# Nanobody edits at the surface of A1AO H+ ATPase subunit F

The nanobody covers a helix, the glycine-containing loop that follows it and an adjoining strand on its target, subunit F of the A1AO H+ ATPase from Thermoplasmatales. All structures and outcomes here come from computation rather than from an assay.

Target sequence: MNNICVIGERELITGFKLIGIGDAFEFKDKNDVLRIFNAKKYKYIFLSQSTERYFNENELNILKSSIDPLVIFVPMPGISEEESVFELAKRILGIDIGD

Starting nanobody: QVQLVESGGGSVQAGGSLRLSCAASGSITKFLDFGWFRQAPGKEREGVAALIVEYGKPYYADSVKGRFTVSLDNAKNTVYLQMNSLKPEDTALYYCAAYEVKRDSSRPSKYSLYWGQGTQVTVSA

A model of the two together, with the target as the first chain:
Amino acid sequence: MNNICVIGERELITGFKLIGIGDAFEFKDKNDVLRIFNAKKYKYIFLSQSTERYFNENELNILKSSIDPLVIFVPMPGISEEESVFELAKRILGIDIGD
Amino acid sequence: QVQLVESGGGSVQAGGSLRLSCAASGSITKFLDFGWFRQAPGKEREGVAALIVEYGKPYYADSVKGRFTVSLDNAKNTVYLQMNSLKPEDTALYYCAAYEVKRDSSRPSKYSLYWGQGTQVTVSA
């Protein structure tokens, strides 16, 4: 669990908290994402797909091609109540992206 | 640095009740979100109930809705899980978990996950 984090909107990280997956970071700035990525503390980073628009092409290529940490871009569902976010987090767990 | 101590587990007959407690202590005790998880033998750990303190809204797994209630005592820094109408299927090791957060600290806001050691609940038919 300590080698996994999620970075994203409050709704996304709430879903991950409900399943106890690891550390969570509320997204504010792409530079925070790059700092977390480069620190090499986590093996898996679940990153909100909505954040892609803030990165340039080179940054996206680095993130998308990395194998350590492995960056998984997570789409947000539409308008959600707590159940929708909870179901998203359960689906993410069902997509095993282990080693 | 941060410690979570569960209590209140035990053995009970089906239809009975138990109340679990989770006391948070340590050098940093600003917890905003609490969760209860359980793991039965041979199964994966699953979320049971959670309280997102900022929103004041509890969340429950479908299997426990209407039977379990999560609550918080801020004065004691303790979260509770009231378990009613217990079934043999509720038999598991129950864990408390909490996210510590520094609300207006440096960016980004970080939620660090802490786990208790667990307390056993056994429900006999």

Numbering is sequential along each chain and follows no antibody scheme. Residues belong to the binder unless marked as the target's. Each variant is built on and compared with the template, meaning the best design so far.

In the starting model, CDR3 runs along the target strand, with backbone hydrogen bonds from S109 and Y111 to target E26 and A24, respectively. D33, Y99 and Y111 surround target K17 on the helix. Framework F37 covers target L18, I19 and G20, and W115 also rests on that glycine.

## Y55K/Y99F/S112Y

Y55K/Y99F/S112Y is expected to weaken binding. In the template, CDR2 Y55 has no stable partner. In CDR3, S112 grazes target D23, while Y99 lies against target K17 and hydrogen-bonds to the backbone of target G22. Phenylalanine cannot make that bond, but the variant has no reliable pose and the loss cannot be assigned to one edit.

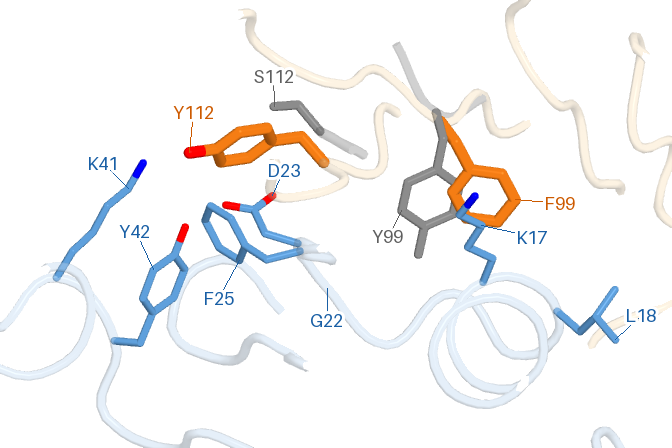
Y99F and S112Y overlaid on the template's pose near target K17, G22 and D23, with old side chains gray, new ones orange and target residues blue. Only one of the repeated predictions is pictured each time, with dashes for its possible hydrogen bonds; only those that persist from model to model count as bonds in the text.

## D33A/Y59I/L113A

Introducing D33A/Y59I/L113A gives a steep decline in predicted binding. The edits remove the salt bridge from CDR1 D33 to target K17, replace the CDR2 ring resting on target L18, and shorten the CDR3 leucine covering target G20 and G22. Any of these could matter, and the variant cannot be placed with confidence.

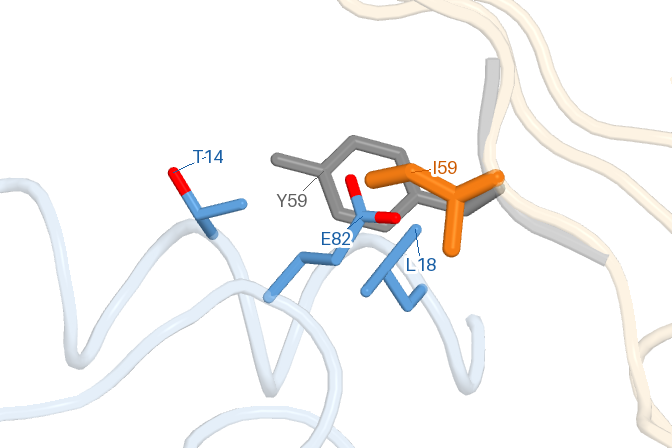
Y59I overlaid on the template's pose near target T14, L18 and E82.

## Y99F

For Y99F alone, the prediction is that binding deteriorates sharply. The edit keeps the ring that meets target K17 and deletes only the hydroxyl. No dependable pose results, which suggests that the starting design relies on the hydrogen bond to the backbone of target G22.

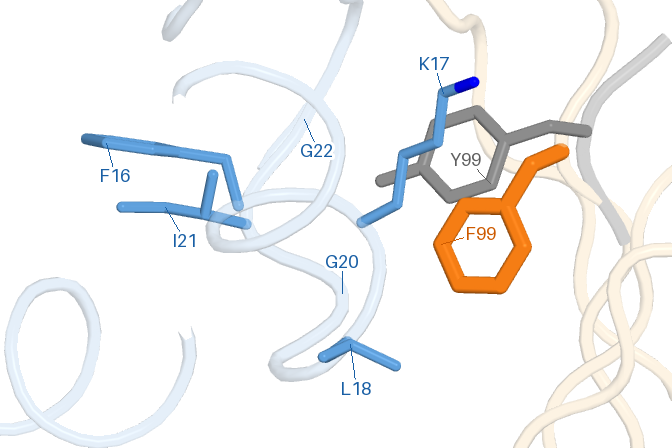
Y99F superimposed on the template's pose beside target K17 and G22.

## Y55V/P108L/Y111H

The Y55V/P108L/Y111H variant's predicted affinity rises above the template's. In CDR3, L108 keeps proline's contacts with target F25 and D32 and also reaches target I36. H111 retains the packing against target I13, K17 and A24 and the backbone pairing, and adds a hydrogen bond to target K17. V55 brushes target T14, and Y99 gains contact with target D23.

Histidine may suit its site because it offers both a flat ring and a nitrogen that can accept a bond from lysine, although no edit is isolated here. This variant becomes the template.

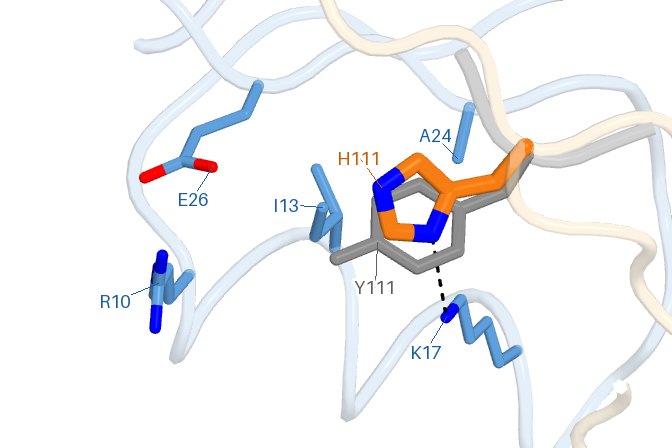
Y111H among target I13, K17, A24 and E26.

## D33E/Y59W/L113A

Given D33E/Y59W/L113A, the variant is expected to fall far short of the template in binding. It lengthens the acid paired with target K17, enlarges the ring on target L18 and trims the side chain over target G20 and G22. Charge and aromatic character are preserved, so poor fit is a plausible cause, but there is no trustworthy pose to locate it.

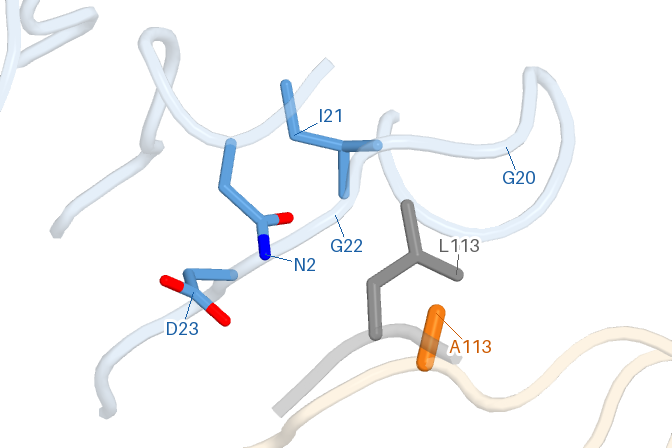
L113A beside target N2, G20, G22 and D23.

## L113D

With L113D, the model expects greatly diminished binding. The template's L113 lies over target G20 and G22, while its backbone hydrogen-bonds to target N2 and D23. Glycines leave the loop backbone open to close packing, and burying a charge there, near acidic target D23, is probably costly. The variant's placement is uncertain.

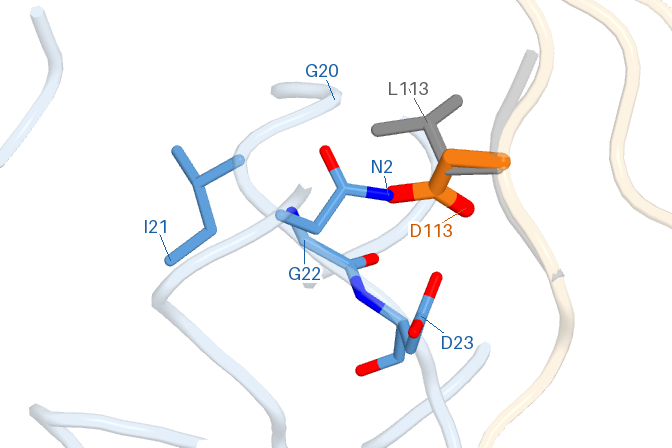
L113D overlaid on the template's pose at target G20, G22 and D23.

## H111V

H111V is expected to weaken binding severely. Valine has no ring to lay against target I13, K17 and A24, and its side chain cannot hydrogen-bond to the lysine. No reliable pose emerges. Since tyrosine and histidine both occupy this site, the loss of a ring's reach and flat face is a likely cause.

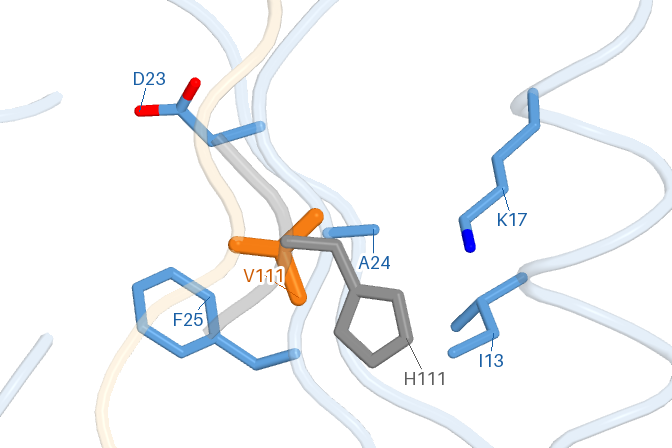
H111V laid onto the template's pose near target I13, K17 and A24.

## L108A/S109T

Introducing L108A/S109T brings an improvement in predicted binding. A108 gives up leucine's contacts with target F25 and I36 in this model, but stays against target D32 and bonds to it through its own backbone. T109 keeps the backbone pairing with target E26 and now packs against it too.

Elsewhere in CDR3, the S105 backbone bonds to target K28, and R107 exchanges its salt bridge with target D29 for contact with target R35. R103 approaches the like-charged target R10, and Y99 loses contact with target D23. The gain may therefore reflect a resettling of the loop. Both edits pass into the template.

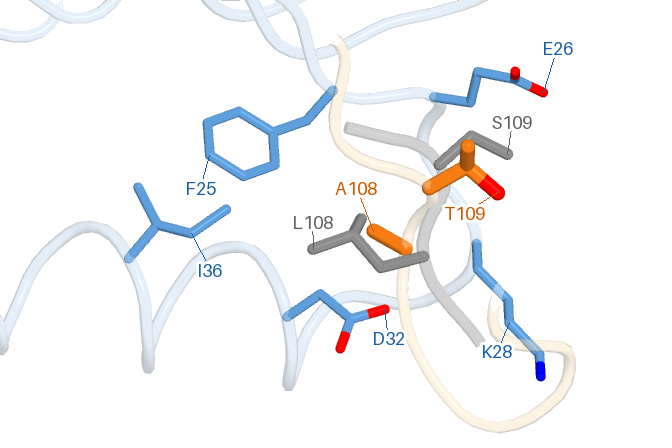
L108A and S109T beside target F25, E26, K28 and D32.

## Y59E/Y99N/L113N

For Y59E/Y99N/L113N, modelled binding deteriorates heavily. Smaller polar groups replace the side chains that cover target L18, K17 and the glycine loop. Loss of nonpolar packing is a reasonable explanation, though the pose is unresolved and the edits cannot be separated.

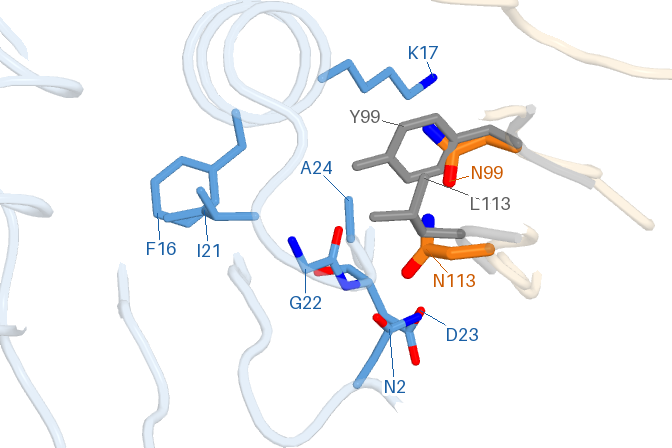
L113N and Y99N overlaid on the template's pose near target N2, K17, G22 and D23.

## H111V with A108 and T109 in place

The H111V variant's predicted affinity sinks far below that of the updated template. Here H111 packs against target I13, K17, A24 and E26 and hydrogen-bonds to both the lysine and the glutamate. Valine again yields no convincing pose, so the edits at 108 and 109 apparently cannot make up for the ring.

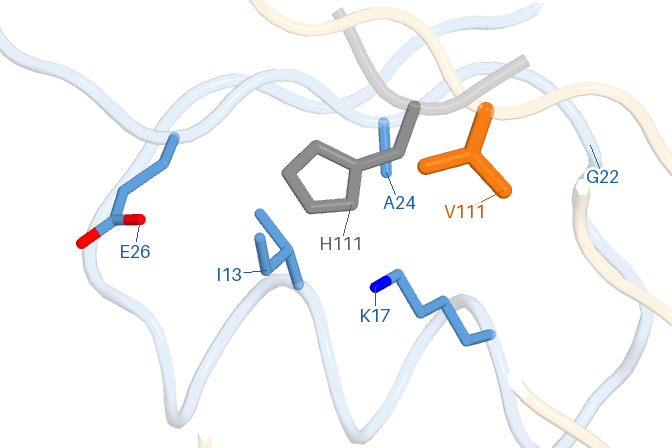
H111V among target I13, K17, A24 and E26.

## L113D with A108 and T109 in place

Given L113D, the variant is again expected to bind far less well than the template. L113 still covers target G20 and G22 and bonds through its backbone to target D23. Aspartate leaves the complex poorly defined, consistent with the same mismatch between a charge and a close-packed site.

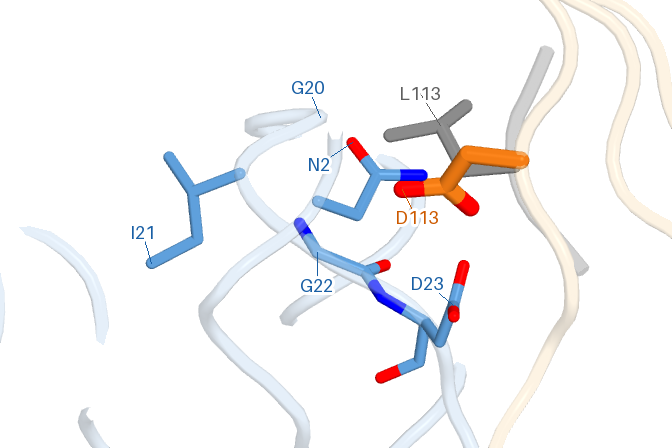
L113D superimposed on the template's pose near target G20, G22 and D23.

## Y99G

With Y99G, the model expects much diminished binding. Glycine keeps neither the packing against target K17 nor the bond to target G22, and R107 loses contact with target R35. Removing the ring probably leaves a gap beside the lysine and may make CDR3 more flexible.

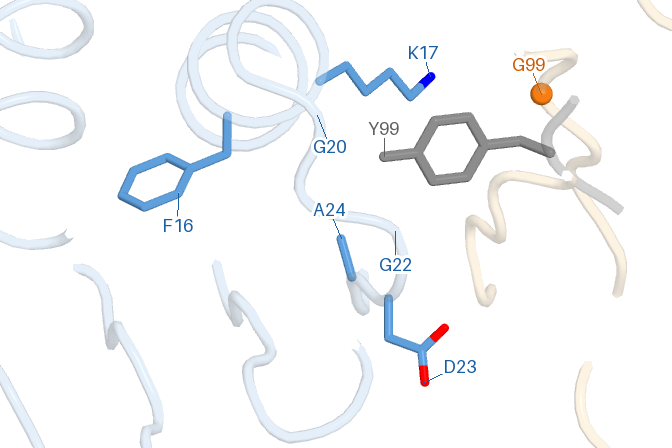
Y99G near target K17, G22 and D23.

## T109L/S112N

T109L/S112N is expected to weaken binding greatly. The local contacts do not explain this: L109 still pairs with and rests on target E26, and N112 skims target D23 as serine does. However, S105 loses its bond to target K28, R107 leaves target R35, and R103 is no longer near target R10. These changes suggest that the loop arrangement seen with L108A/S109T is partly undone.

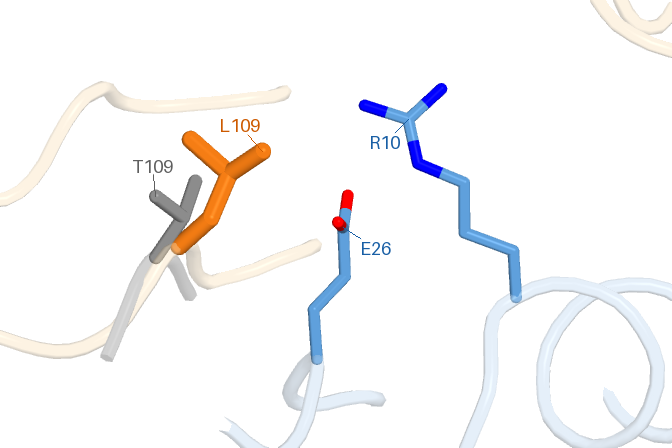
T109L beside target R10 and E26.

## L113F

Introducing L113F produces a large decline in predicted binding. Phenylalanine is nonpolar like leucine, yet the variant has no credible pose. Its larger, rigid ring may not fit over target G20 and G22 while the backbone stays bonded to target D23, implying that shape matters here as well as polarity.

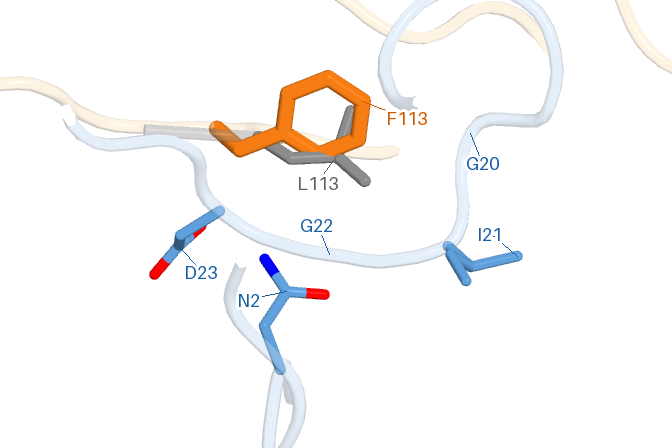
L113F laid onto the template's pose at target G20, G22 and D23.

## E54K/V55N/A108N

For E54K/V55N/A108N, computed binding deteriorates sharply. In the template, CDR2 E54 lightly touches target R10 and T14, V55 grazes that threonine, and A108 sits against target D32. Lysine could be repelled by target R10, and asparagine at 108 could disturb CDR3. Without a reliable pose, both remain conjecture.

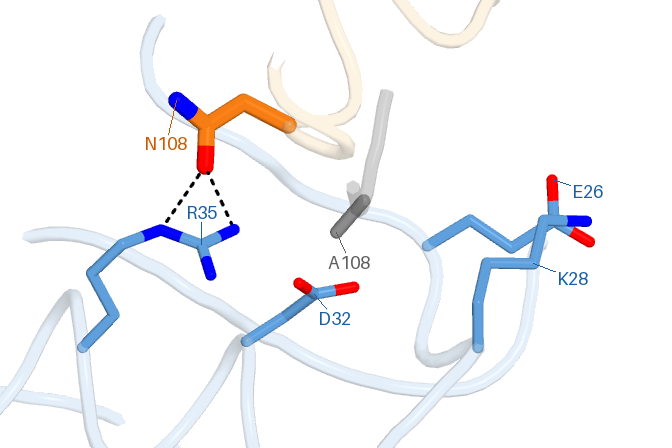
A108N near target E26, K28, D32 and R35.

## Y99F with V55, A108, T109 and H111 in place

The Y99F variant's predicted affinity rises above the template's. F99 stays against target K17 without the bond to target G22, and R103 gains a salt bridge with target E26.

The same edit is strongly unfavorable in the starting design. The hydrogen bonds since acquired along CDR3 may make the hydroxyl dispensable, although the contacts do not show how its removal leads to the new salt bridge. F99 joins the template.

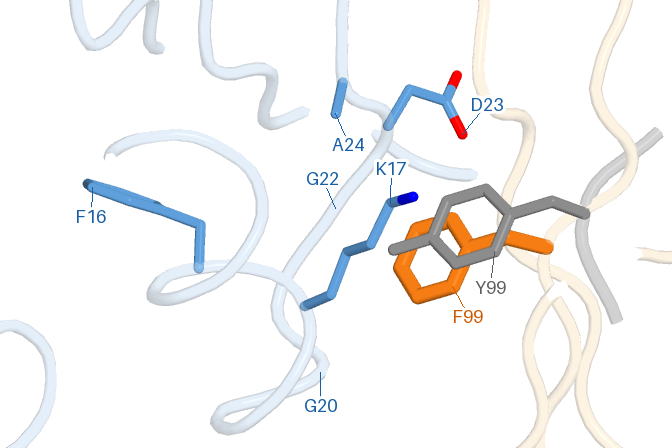
Y99F beside target K17, G22 and D23.

## T29N/R103K/K110R

Given T29N/R103K/K110R, the variant is expected to fall far short of the template in binding. CDR1 T29 has no lasting target contact, R103 pairs with target E26, and K110 lies on target F25 near the like-charged target K41. All charges are preserved but the pose becomes uncertain, so side-chain geometry may matter at one or more of these sites.

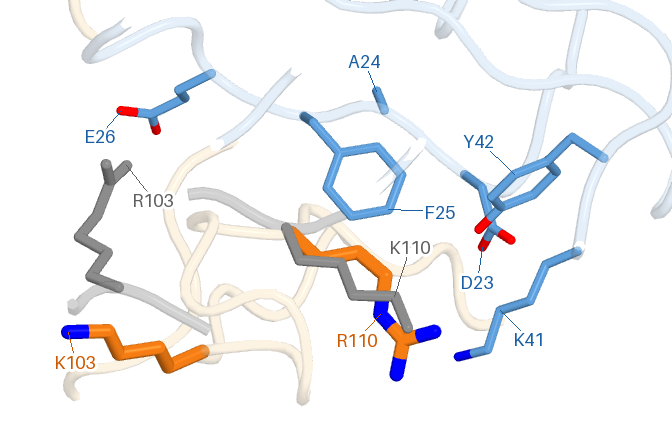
K110R and R103K near target D23, F25, E26 and K41.

## V101A

With V101A, the model expects strongly diminished binding. Neither residue makes a stable target contact, so the effect appears indirect. R103 loses its salt bridge with target E26 and its proximity to target R10, and S105 loses its bond to target K28. K110 gains packing and a salt bridge with target D23, apparently too little to compensate. Valine may support the shape of CDR3, and the template keeps it.

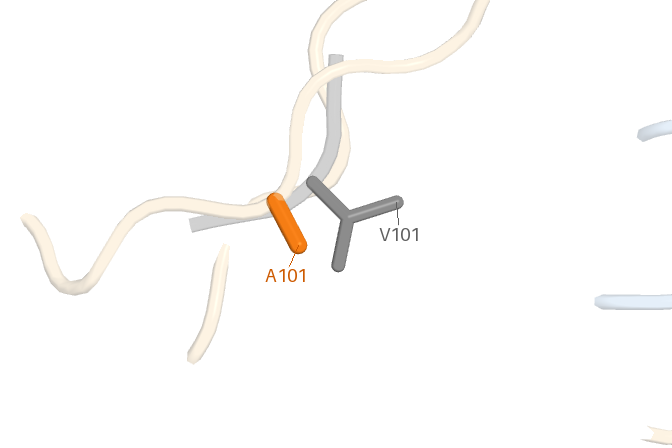
V101A, with no target residue close enough to be drawn.

## The resulting design

The best design carries Y55V/Y99F/P108A/S109T/Y111H. It is predicted to bind far better than the starting nanobody, and its interface is modelled with confidence.

Final sequence: QVQLVESGGGSVQAGGSLRLSCAASGSITKFLDFGWFRQAPGKEREGVAALIVEVGKPYYADSVKGRFTVSLDNAKNTVYLQMNSLKPEDTALYYCAAFEVKRDSSRATKHSLYWGQGTQVTVSA

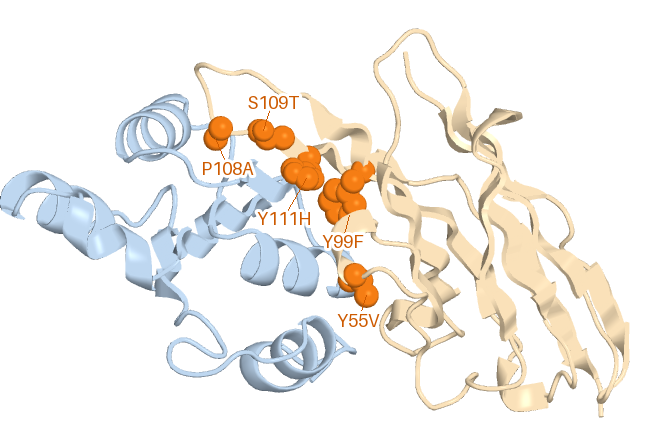
The whole final complex, with the target pale blue, the binder pale orange and side chains that differ from the start as orange spheres.

## What this target wants from a binder

The predictions favor enclosing target K17 with rings at 99 and 111, alongside the salt bridge from D33. Histidine at 111 hydrogen-bonds to both target K17 and E26. The preferred ring at 99 depends on context: tyrosine in the starting design, phenylalanine once the other retained edits are present.

Over target G20 and G22, they favor a medium-sized aliphatic side chain, leucine, at 113. F37, I52, Y59 and W115 extend the nonpolar cover across target L18 to G20, and acidic E54 pairs with target R10 in the final model, though none of these is tested alone.

Along the strand, they favor backbone pairing with target A24 and E26, with small A108 and branched T109 as a pair. V101 appears to support this loop without steadily touching the target.

The predictions argue against aspartate or phenylalanine at 113 and against removing the ring at 99 or 111. Even conservative CDR3 edits call for caution, since their modelled effects can reach other contacts along the loop.